Mutating a nanobody against a phage immunity protein

The starting design was a nanobody modelled against a phage immunity protein from Gammaproteobacteria, sitting on a largely hydrophobic, helical patch. Structures and binding effects alike were computed rather than measured, and may be mistaken.

Target sequence: MLFKKRLKAIIREEGMSQKVFAEEIDVSLGAVEQYLSGKRIPAGDVIMKIVSHEQFKKYTMWLLTGDVEEDSDQVSPKPSTQEKCGLVSDDSEKEA

Starting nanobody: EVQLVESGGGLVQAGGSLRLSCVASGITKLSYLVAWYRQPPGNERDWVATIILDFIFEADSVKGRFTVSRDNAKNTLYLQMNSLEPEDTATYYCWDHSRDIWGQGTLVTVSS

Numbering runs sequentially along each chain, without an antibody scheme. The nanobody's CDR2 covered target Gly44, Ile47, Met48, Thr60 and Leu64, with framework Trp47 alongside on target Gly44, Asp45 and Met48. CDR1 reached target Val51, Thr60, Met61 and Gln74, and CDR3 met target Val51, Ser52 and Lys57. Every mutation was made in the nanobody, on the best design so far, called the template.

The first design had aspartate in place of Thr50, threonine in place of Ile52 and isoleucine in place of Phe57. The original residues covered target Gly44, Ile47, Met48, Thr60 and Leu64. The modelled interaction got far weaker, with no reliable placement of the nanobody. Adding charge and removing hydrophobic bulk probably suited this greasy surface poorly.

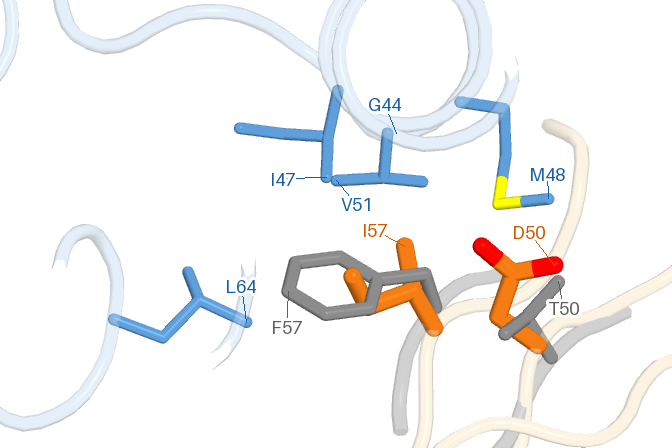
Isoleucine in place of Phe57 and aspartate in place of Thr50, overlaid on the template's pose near target Ile47, Met48 and Leu64, with old side chains gray, new ones orange and target residues blue. These views use one predicted model apiece and draw its polar contacts as dashes; the description keeps to bonds found in a majority of the models.

Next came arginine in place of Asp54, which had no lasting contact, and glutamine in place of His97, which hydrogen-bonded to the target's Val51 backbone and lay against its Lys57. This was a better predicted binder and became the template. Gln97 kept the hydrogen bond and Arg54 grazed target Thr65. Losing an acid may have suited a target with acidic loops nearby, but neither mutation was tested alone.

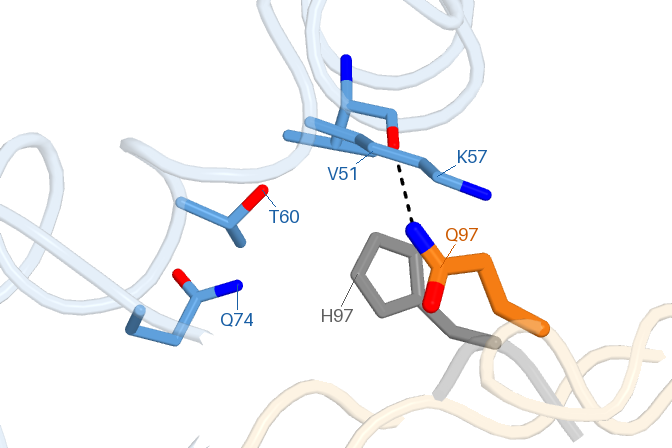
Glutamine in place of His97, with target Val51, Lys57 and Thr60.

Tyrosine in place of Leu33, which touched target Val51, was paired with histidine in place of Arg54, at the edge of target Thr65. The pair was predicted to destabilize the complex. His54 made no lasting contact. Tyr33 spread across target Met48, Val51 and Thr60, but Ile52 and Gln97 both lost hold of that valine, suggesting that the ring crowded its neighbours.

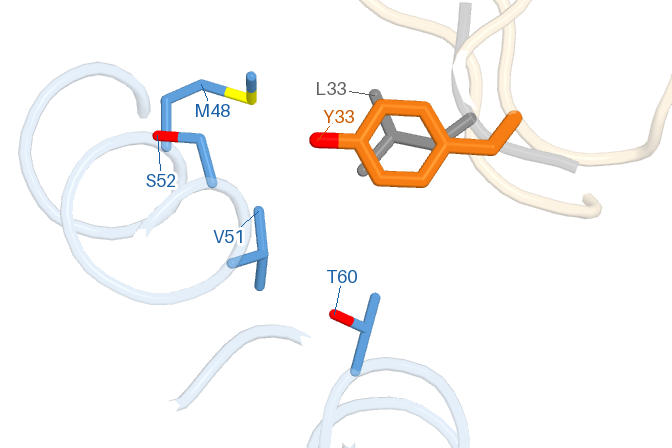
Tyrosine in place of Leu33, with target Met48, Val51 and Thr60.

Another design had phenylalanine in place of Leu53, which rested on target Met61, and aspartate in place of Gln97, the partner of the target's Val51 backbone. It was a much poorer predicted binder. Phe53 kept the methionine contact while Tyr32 lost it. Asp97 gave up the backbone hydrogen bond for a salt bridge with target Lys57, possibly a poor trade, since exposed salt bridges often contribute little.

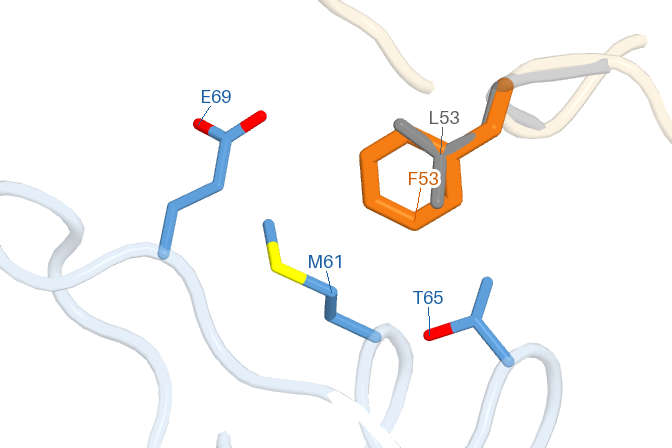
Phenylalanine in place of Leu53, with target Met61, Thr65 and Glu69.

Arginine in place of Tyr32, glutamate in place of Thr50 and histidine in place of Phe55 followed. The old residues lay, respectively, on target Thr60, Met61 and Gln74, on Met48, and on Leu64 and Thr65. The modelled interaction weakened sharply, and no dependable pose emerged. Burying these polar and charged groups against hydrophobic partners was probably costly.

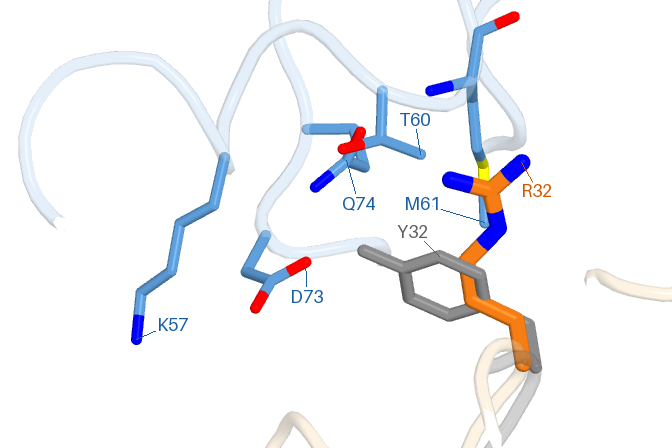
Arginine in place of Tyr32, overlaid on the template's pose near target Thr60, Met61 and Gln74.

Tyrosine in place of Phe55, which lay on target Leu64 and Thr65, came with leucine in place of Phe57, which spanned target Gly44, Ile47 and Leu64. The result was a poorer predicted binder. Tyr55 only brushed its partners, Leu57 kept just target Ile47, and Ile52 left target Val51. Gln97 gained a hydrogen bond to target Thr60, apparently too little to offset the looser packing.

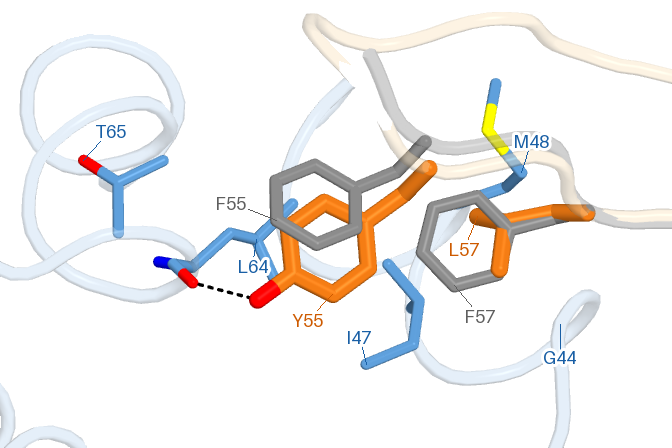
Leucine in place of Phe57 and tyrosine in place of Phe55, with target Ile47, Leu64 and Thr65.

The next design carried proline in place of Ala35, leucine in place of Arg54 and methionine in place of Phe55. The first two had skimmed target Met48 and Thr65, respectively, and the ring had covered target Leu64 and Thr65. These mutations were predicted to destabilize the complex greatly. Pro35 pressed on target Met48, Met55 kept only target Leu64, and Leu54 found no partner. Lys29 gained a salt bridge to target Glu69, but Ile52 lost target Val51. Proline may also have strained the nanobody's backbone.

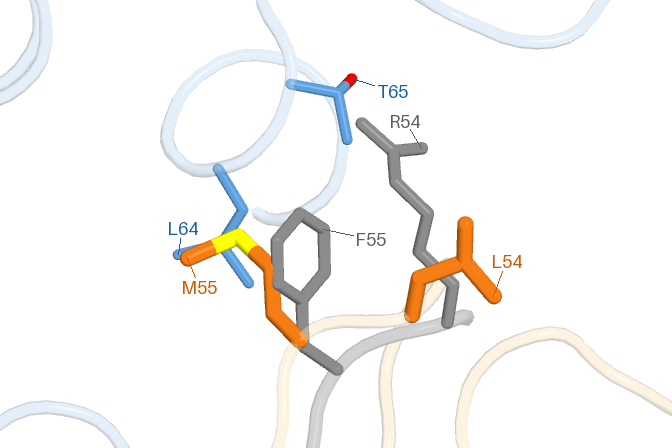
Methionine in place of Phe55 and leucine in place of Arg54, with target Leu64 and Thr65.

Tryptophan in place of Ile52, which sat among target Val51, Thr60 and Leu64, was combined with isoleucine in place of Phe57, the cover for target Gly44, Ile47 and Leu64. The modelled interaction became much weaker. Trp52 lay on target Leu64 and Thr65, Ile57 moved to target Met48, Phe55 lost the leucine, and Tyr32 swung from target Gln74 to Glu69. The indole was probably too large for the isoleucine's slot.

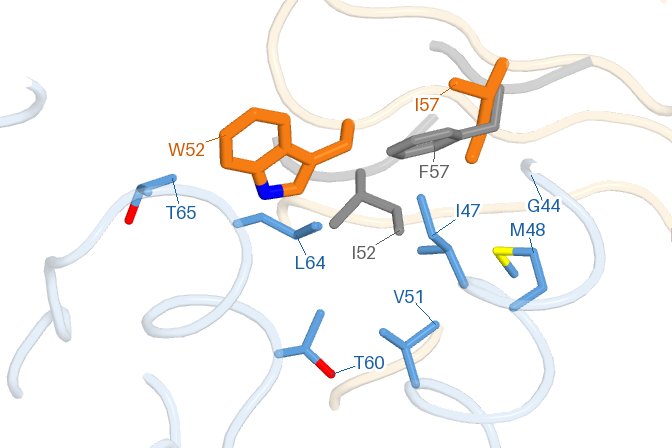
Tryptophan in place of Ile52 and isoleucine in place of Phe57, with target Met48, Val51, Leu64 and Thr65.

Then came tyrosine in place of Ile52, lysine in place of Leu53 and valine in place of Phe55, whose original side chains together covered target Val51, Thr60, Met61, Leu64 and Thr65. This design was a poorer predicted binder. Tyr52 lay on target Leu64 and Thr65, Lys53 formed a salt bridge with target Glu69, and Val55 lost touch. Phe57 left the leucine and Tyr32 again switched to target Glu69, hinting that a ring at position 52 shifted the whole fit.

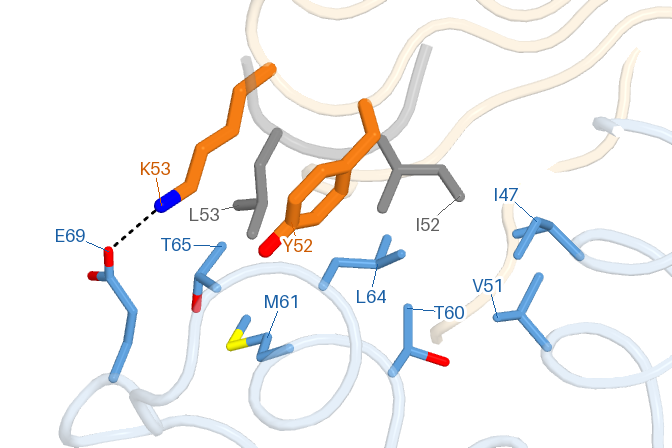
Tyrosine in place of Ile52 and lysine in place of Leu53, with target Met61, Leu64, Thr65 and Glu69.

Valine in place of Tyr32, threonine in place of Leu53 and leucine in place of Phe55 shrank side chains that had covered target Thr60, Met61, Leu64, Thr65 and Gln74. The modelled interaction got weaker. Val32 retained only target Met61, while Thr53 and Leu55 made glancing contacts. Neighbouring residues found new partners, but apparently could not replace the lost packing.

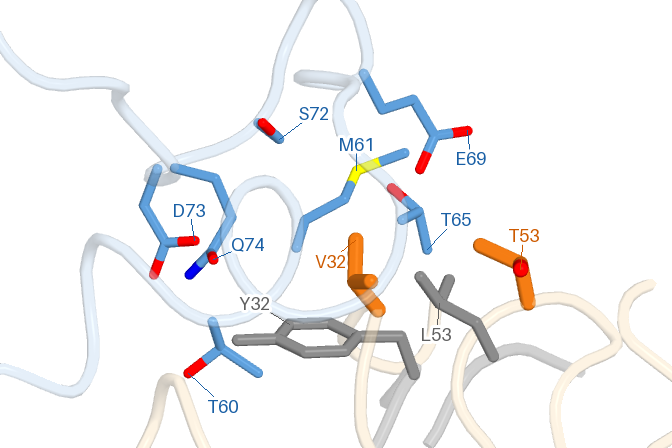
Valine in place of Tyr32 and threonine in place of Leu53, with target Thr60, Met61, Thr65 and Gln74.

Methionine in place of Phe55, the ring on target Leu64 and Thr65, was then tried alone. It was predicted to destabilize the complex. Met55 held only the leucine, and Ile52 slipped off target Val51. Hydrophobicity was evidently not enough, and the rigid ring may have braced neighbouring residues.

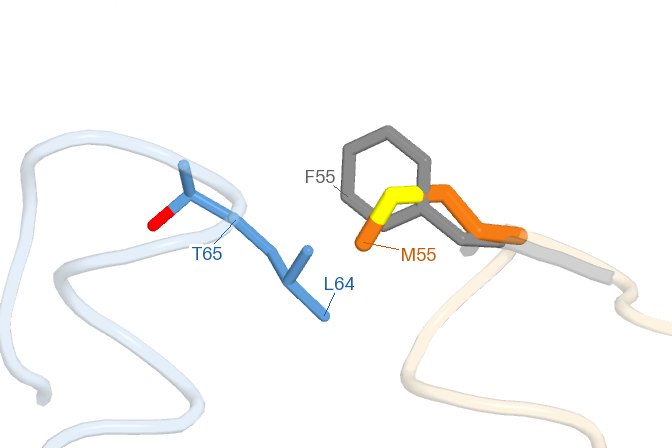
Methionine in place of Phe55, with target Leu64 and Thr65.

Another single mutation put phenylalanine in place of Tyr32, which lay on target Thr60, Met61 and Gln74 and hydrogen-bonded to the glutamine. The modelled interaction got stronger, and this became the template. Phe32 kept the same packing without the hydrogen bond. The hydroxyl may have cost more to strip of water than its bond repaid.

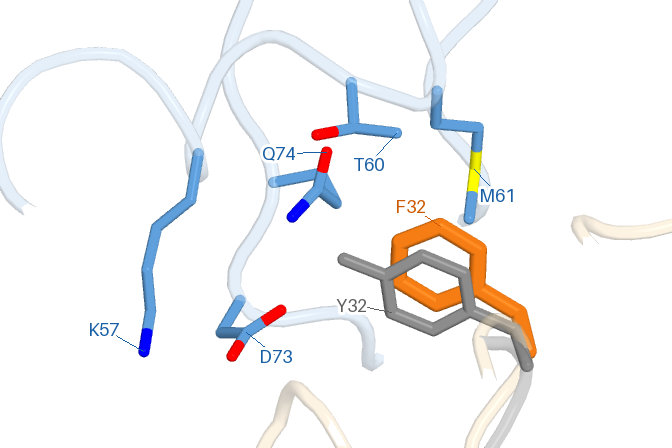
Phenylalanine in place of Tyr32, with target Thr60, Met61 and Gln74.

Leucine in place of Phe57, the ring over target Gly44, Ile47 and Leu64, was joined by phenylalanine in place of Asp100, which sat near the similarly charged target Glu54. This was a far poorer predicted binder. Phe100 lay against target Ser52, Glu54 and Lys57, but Leu57 again held only target Ile47, and Ile52 and Phe55 both lost packing. New contacts at the rim seemingly could not rescue a loosened centre.

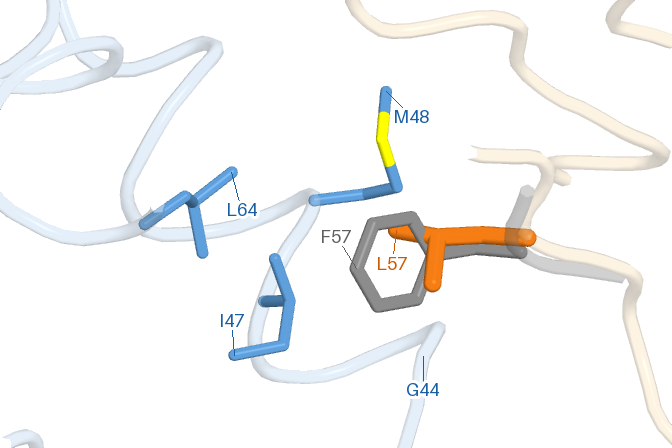
Leucine in place of Phe57, with target Gly44, Ile47 and Leu64.

The following design had leucine in place of Ile56, arginine in place of Gln97 and asparagine in place of Asp100. Ile56 had no lasting contact, Gln97 met the target's Val51 backbone and Lys57, and Asp100 neighboured target Glu54. The modelled interaction was about unchanged, so the template stayed. Arg97 kept the backbone bond and added one to target Thr60, while Leu56 and Asn100 stayed clear. Trp95 lost target Ser52, perhaps cancelling any gain.

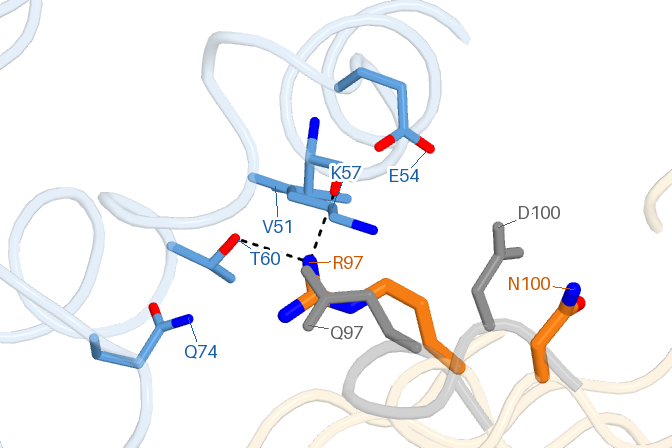
Arginine in place of Gln97 and asparagine in place of Asp100, with target Val51, Glu54 and Thr60.

Threonine in place of Ser98 altered a residue that just brushed target Asp73. Predicted binding stayed much the same, and the mutation was not kept. Thr98 had no persistent contact, consistent with a peripheral position.

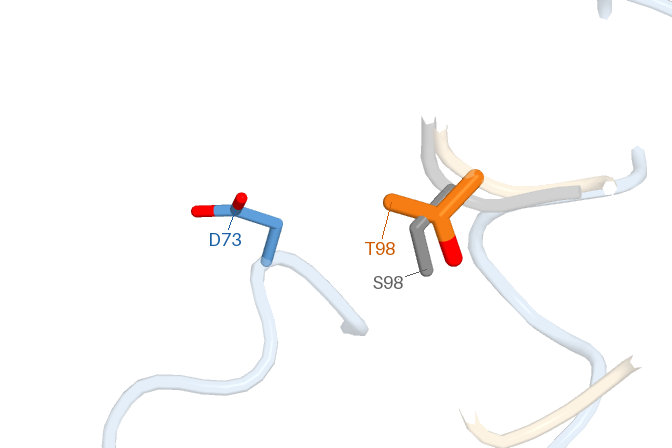
Threonine in place of Ser98, with target Asp73.

Methionine in place of Val34, which had no lasting contact, came with arginine in place of Gln97 and lysine in place of Ser98, beside target Val51 and Lys57 and target Asp73, respectively. Together they were predicted to stabilize the complex, giving a new template. Arg97 hydrogen-bonded to the target's Val51 backbone and Thr60, Lys98 skimmed target Asp73, and Met34 stayed off the target. Trp95 left target Ser52, and Asp100 no longer sat near target Glu54. Better charge matching may have helped, but Arg97 had also appeared in a neutral design, so the contacts did not identify a single cause.

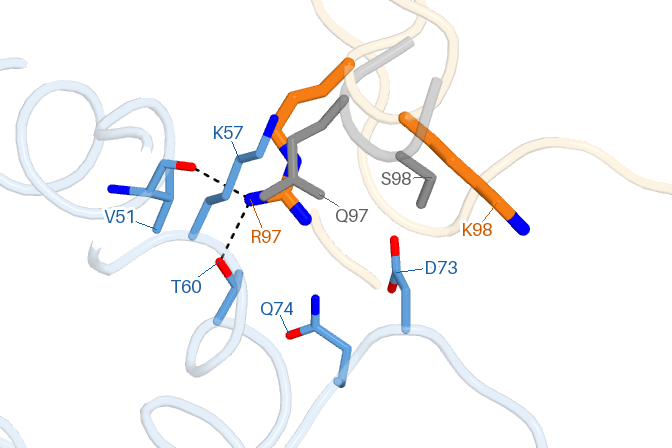
Arginine in place of Gln97 and lysine in place of Ser98, with target Val51, Thr60 and Asp73.

Tryptophan in place of Thr50 enlarged a residue resting on target Met48. The modelled interaction got far weaker. Trp50 touched target Met48, Val51 and Ser52, but Ile52 lost the valine and Arg97 lost its bond to target Thr60. The bulky ring probably wedged the surfaces apart.

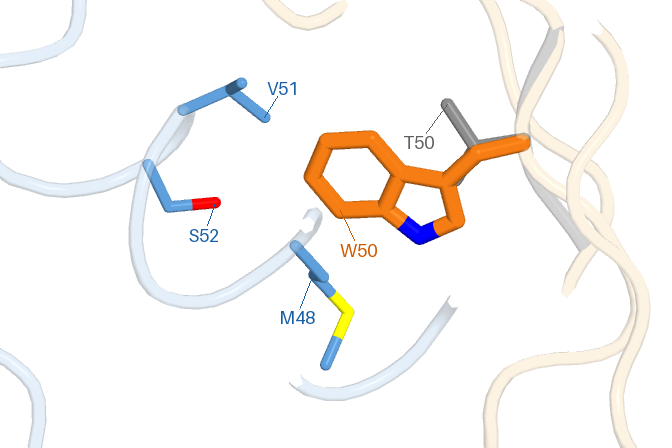
Tryptophan in place of Thr50, with target Met48, Val51 and Ser52.

Aspartate in place of Phe57 changed the side chain covering target Gly44, Ile47 and Leu64. This was predicted to destabilize the complex severely, leaving no trustworthy pose. A short, charged group presumably could not cover that hydrophobic surface, and nearby target Asp45 may have repelled it.

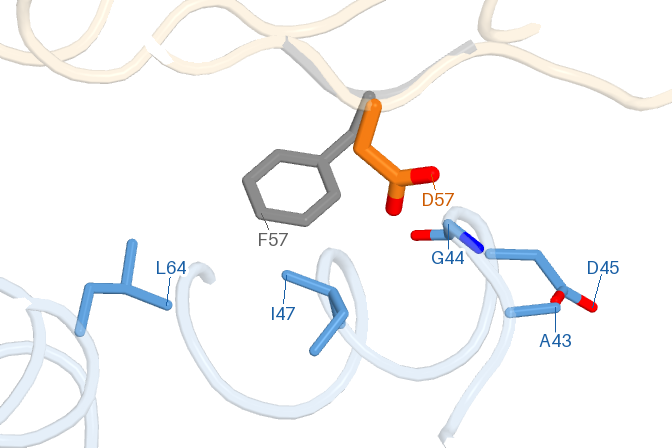
Aspartate in place of Phe57, overlaid on the template's pose near target Gly44, Asp45, Ile47 and Leu64.

Phenylalanine in place of Leu33, isoleucine in place of Phe55 and asparagine in place of Arg97 were tried together. The old residues had, respectively, touched target Val51, touched target Leu64, and hydrogen-bonded to target Val51 and Thr60. The design was a poorer predicted binder. Phe33 spread over target Met48, Val51 and Thr60, and Ile55 kept the leucine, but Phe57 shifted from it to target Met48. Asn97 lost the hydrogen bonds, probably for lack of reach.

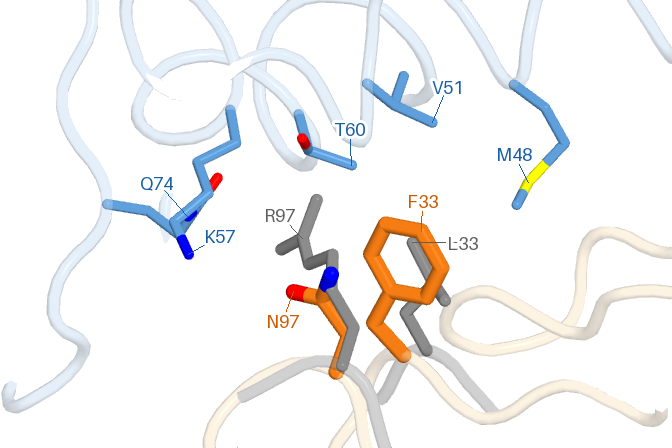
Phenylalanine in place of Leu33 and asparagine in place of Arg97, with target Met48, Val51 and Thr60.

The best design overall carried Phe32, Met34, Arg54, Arg97 and Lys98. It was a far better predicted binder than the start, with a confidently modelled interface.

Final nanobody: EVQLVESGGGLVQAGGSLRLSCVASGITKLSFLMAWYRQPPGNERDWVATIILRFIFEADSVKGRFTVSRDNAKNTLYLQMNSLEPEDTATYYCWDRKRDIWGQGTLVTVSS

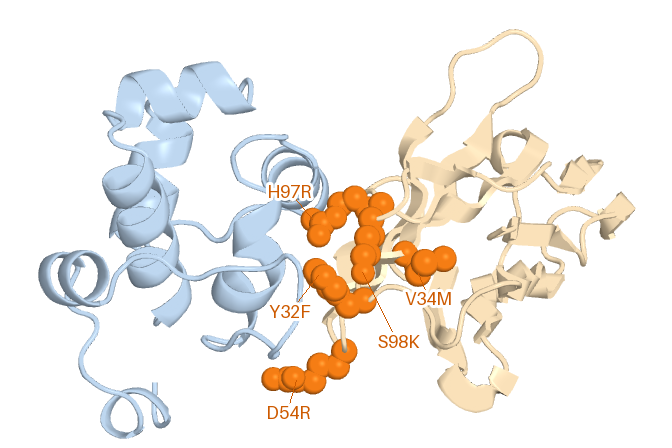
The final complex, with the target pale blue, the nanobody pale orange and side chains that differ from the start as orange spheres.

For this target, the predictions favored closely fitted hydrophobic packing. On the nanobody, that meant phenylalanine at 57 over target Gly44, Ile47 and Leu64, at 55 on target Leu64, and at 32 over target Thr60, Met61 and Gln74. Between them, the preferred residues were moderate in size: Leu33 and Ile52 at target Val51, Leu53 at target Met61, and the small, uncharged Thr50 at target Met48, beside the never-mutated Trp47. Position 97 favored a long hydrogen-bond donor, glutamine or arginine, reaching the target's Val51 backbone. Positive charges at peripheral positions 54 and 98 accompanied gains, though neither was isolated.

The predictions argued against charges in the hydrophobic centre, rings at 33, 50 or 52, and replacing Phe55 or Phe57, with the clearest evidence from the single mutations at 50, 55 and 57. Extra contacts or salt bridges did not improve predicted binding when the central packing was disturbed.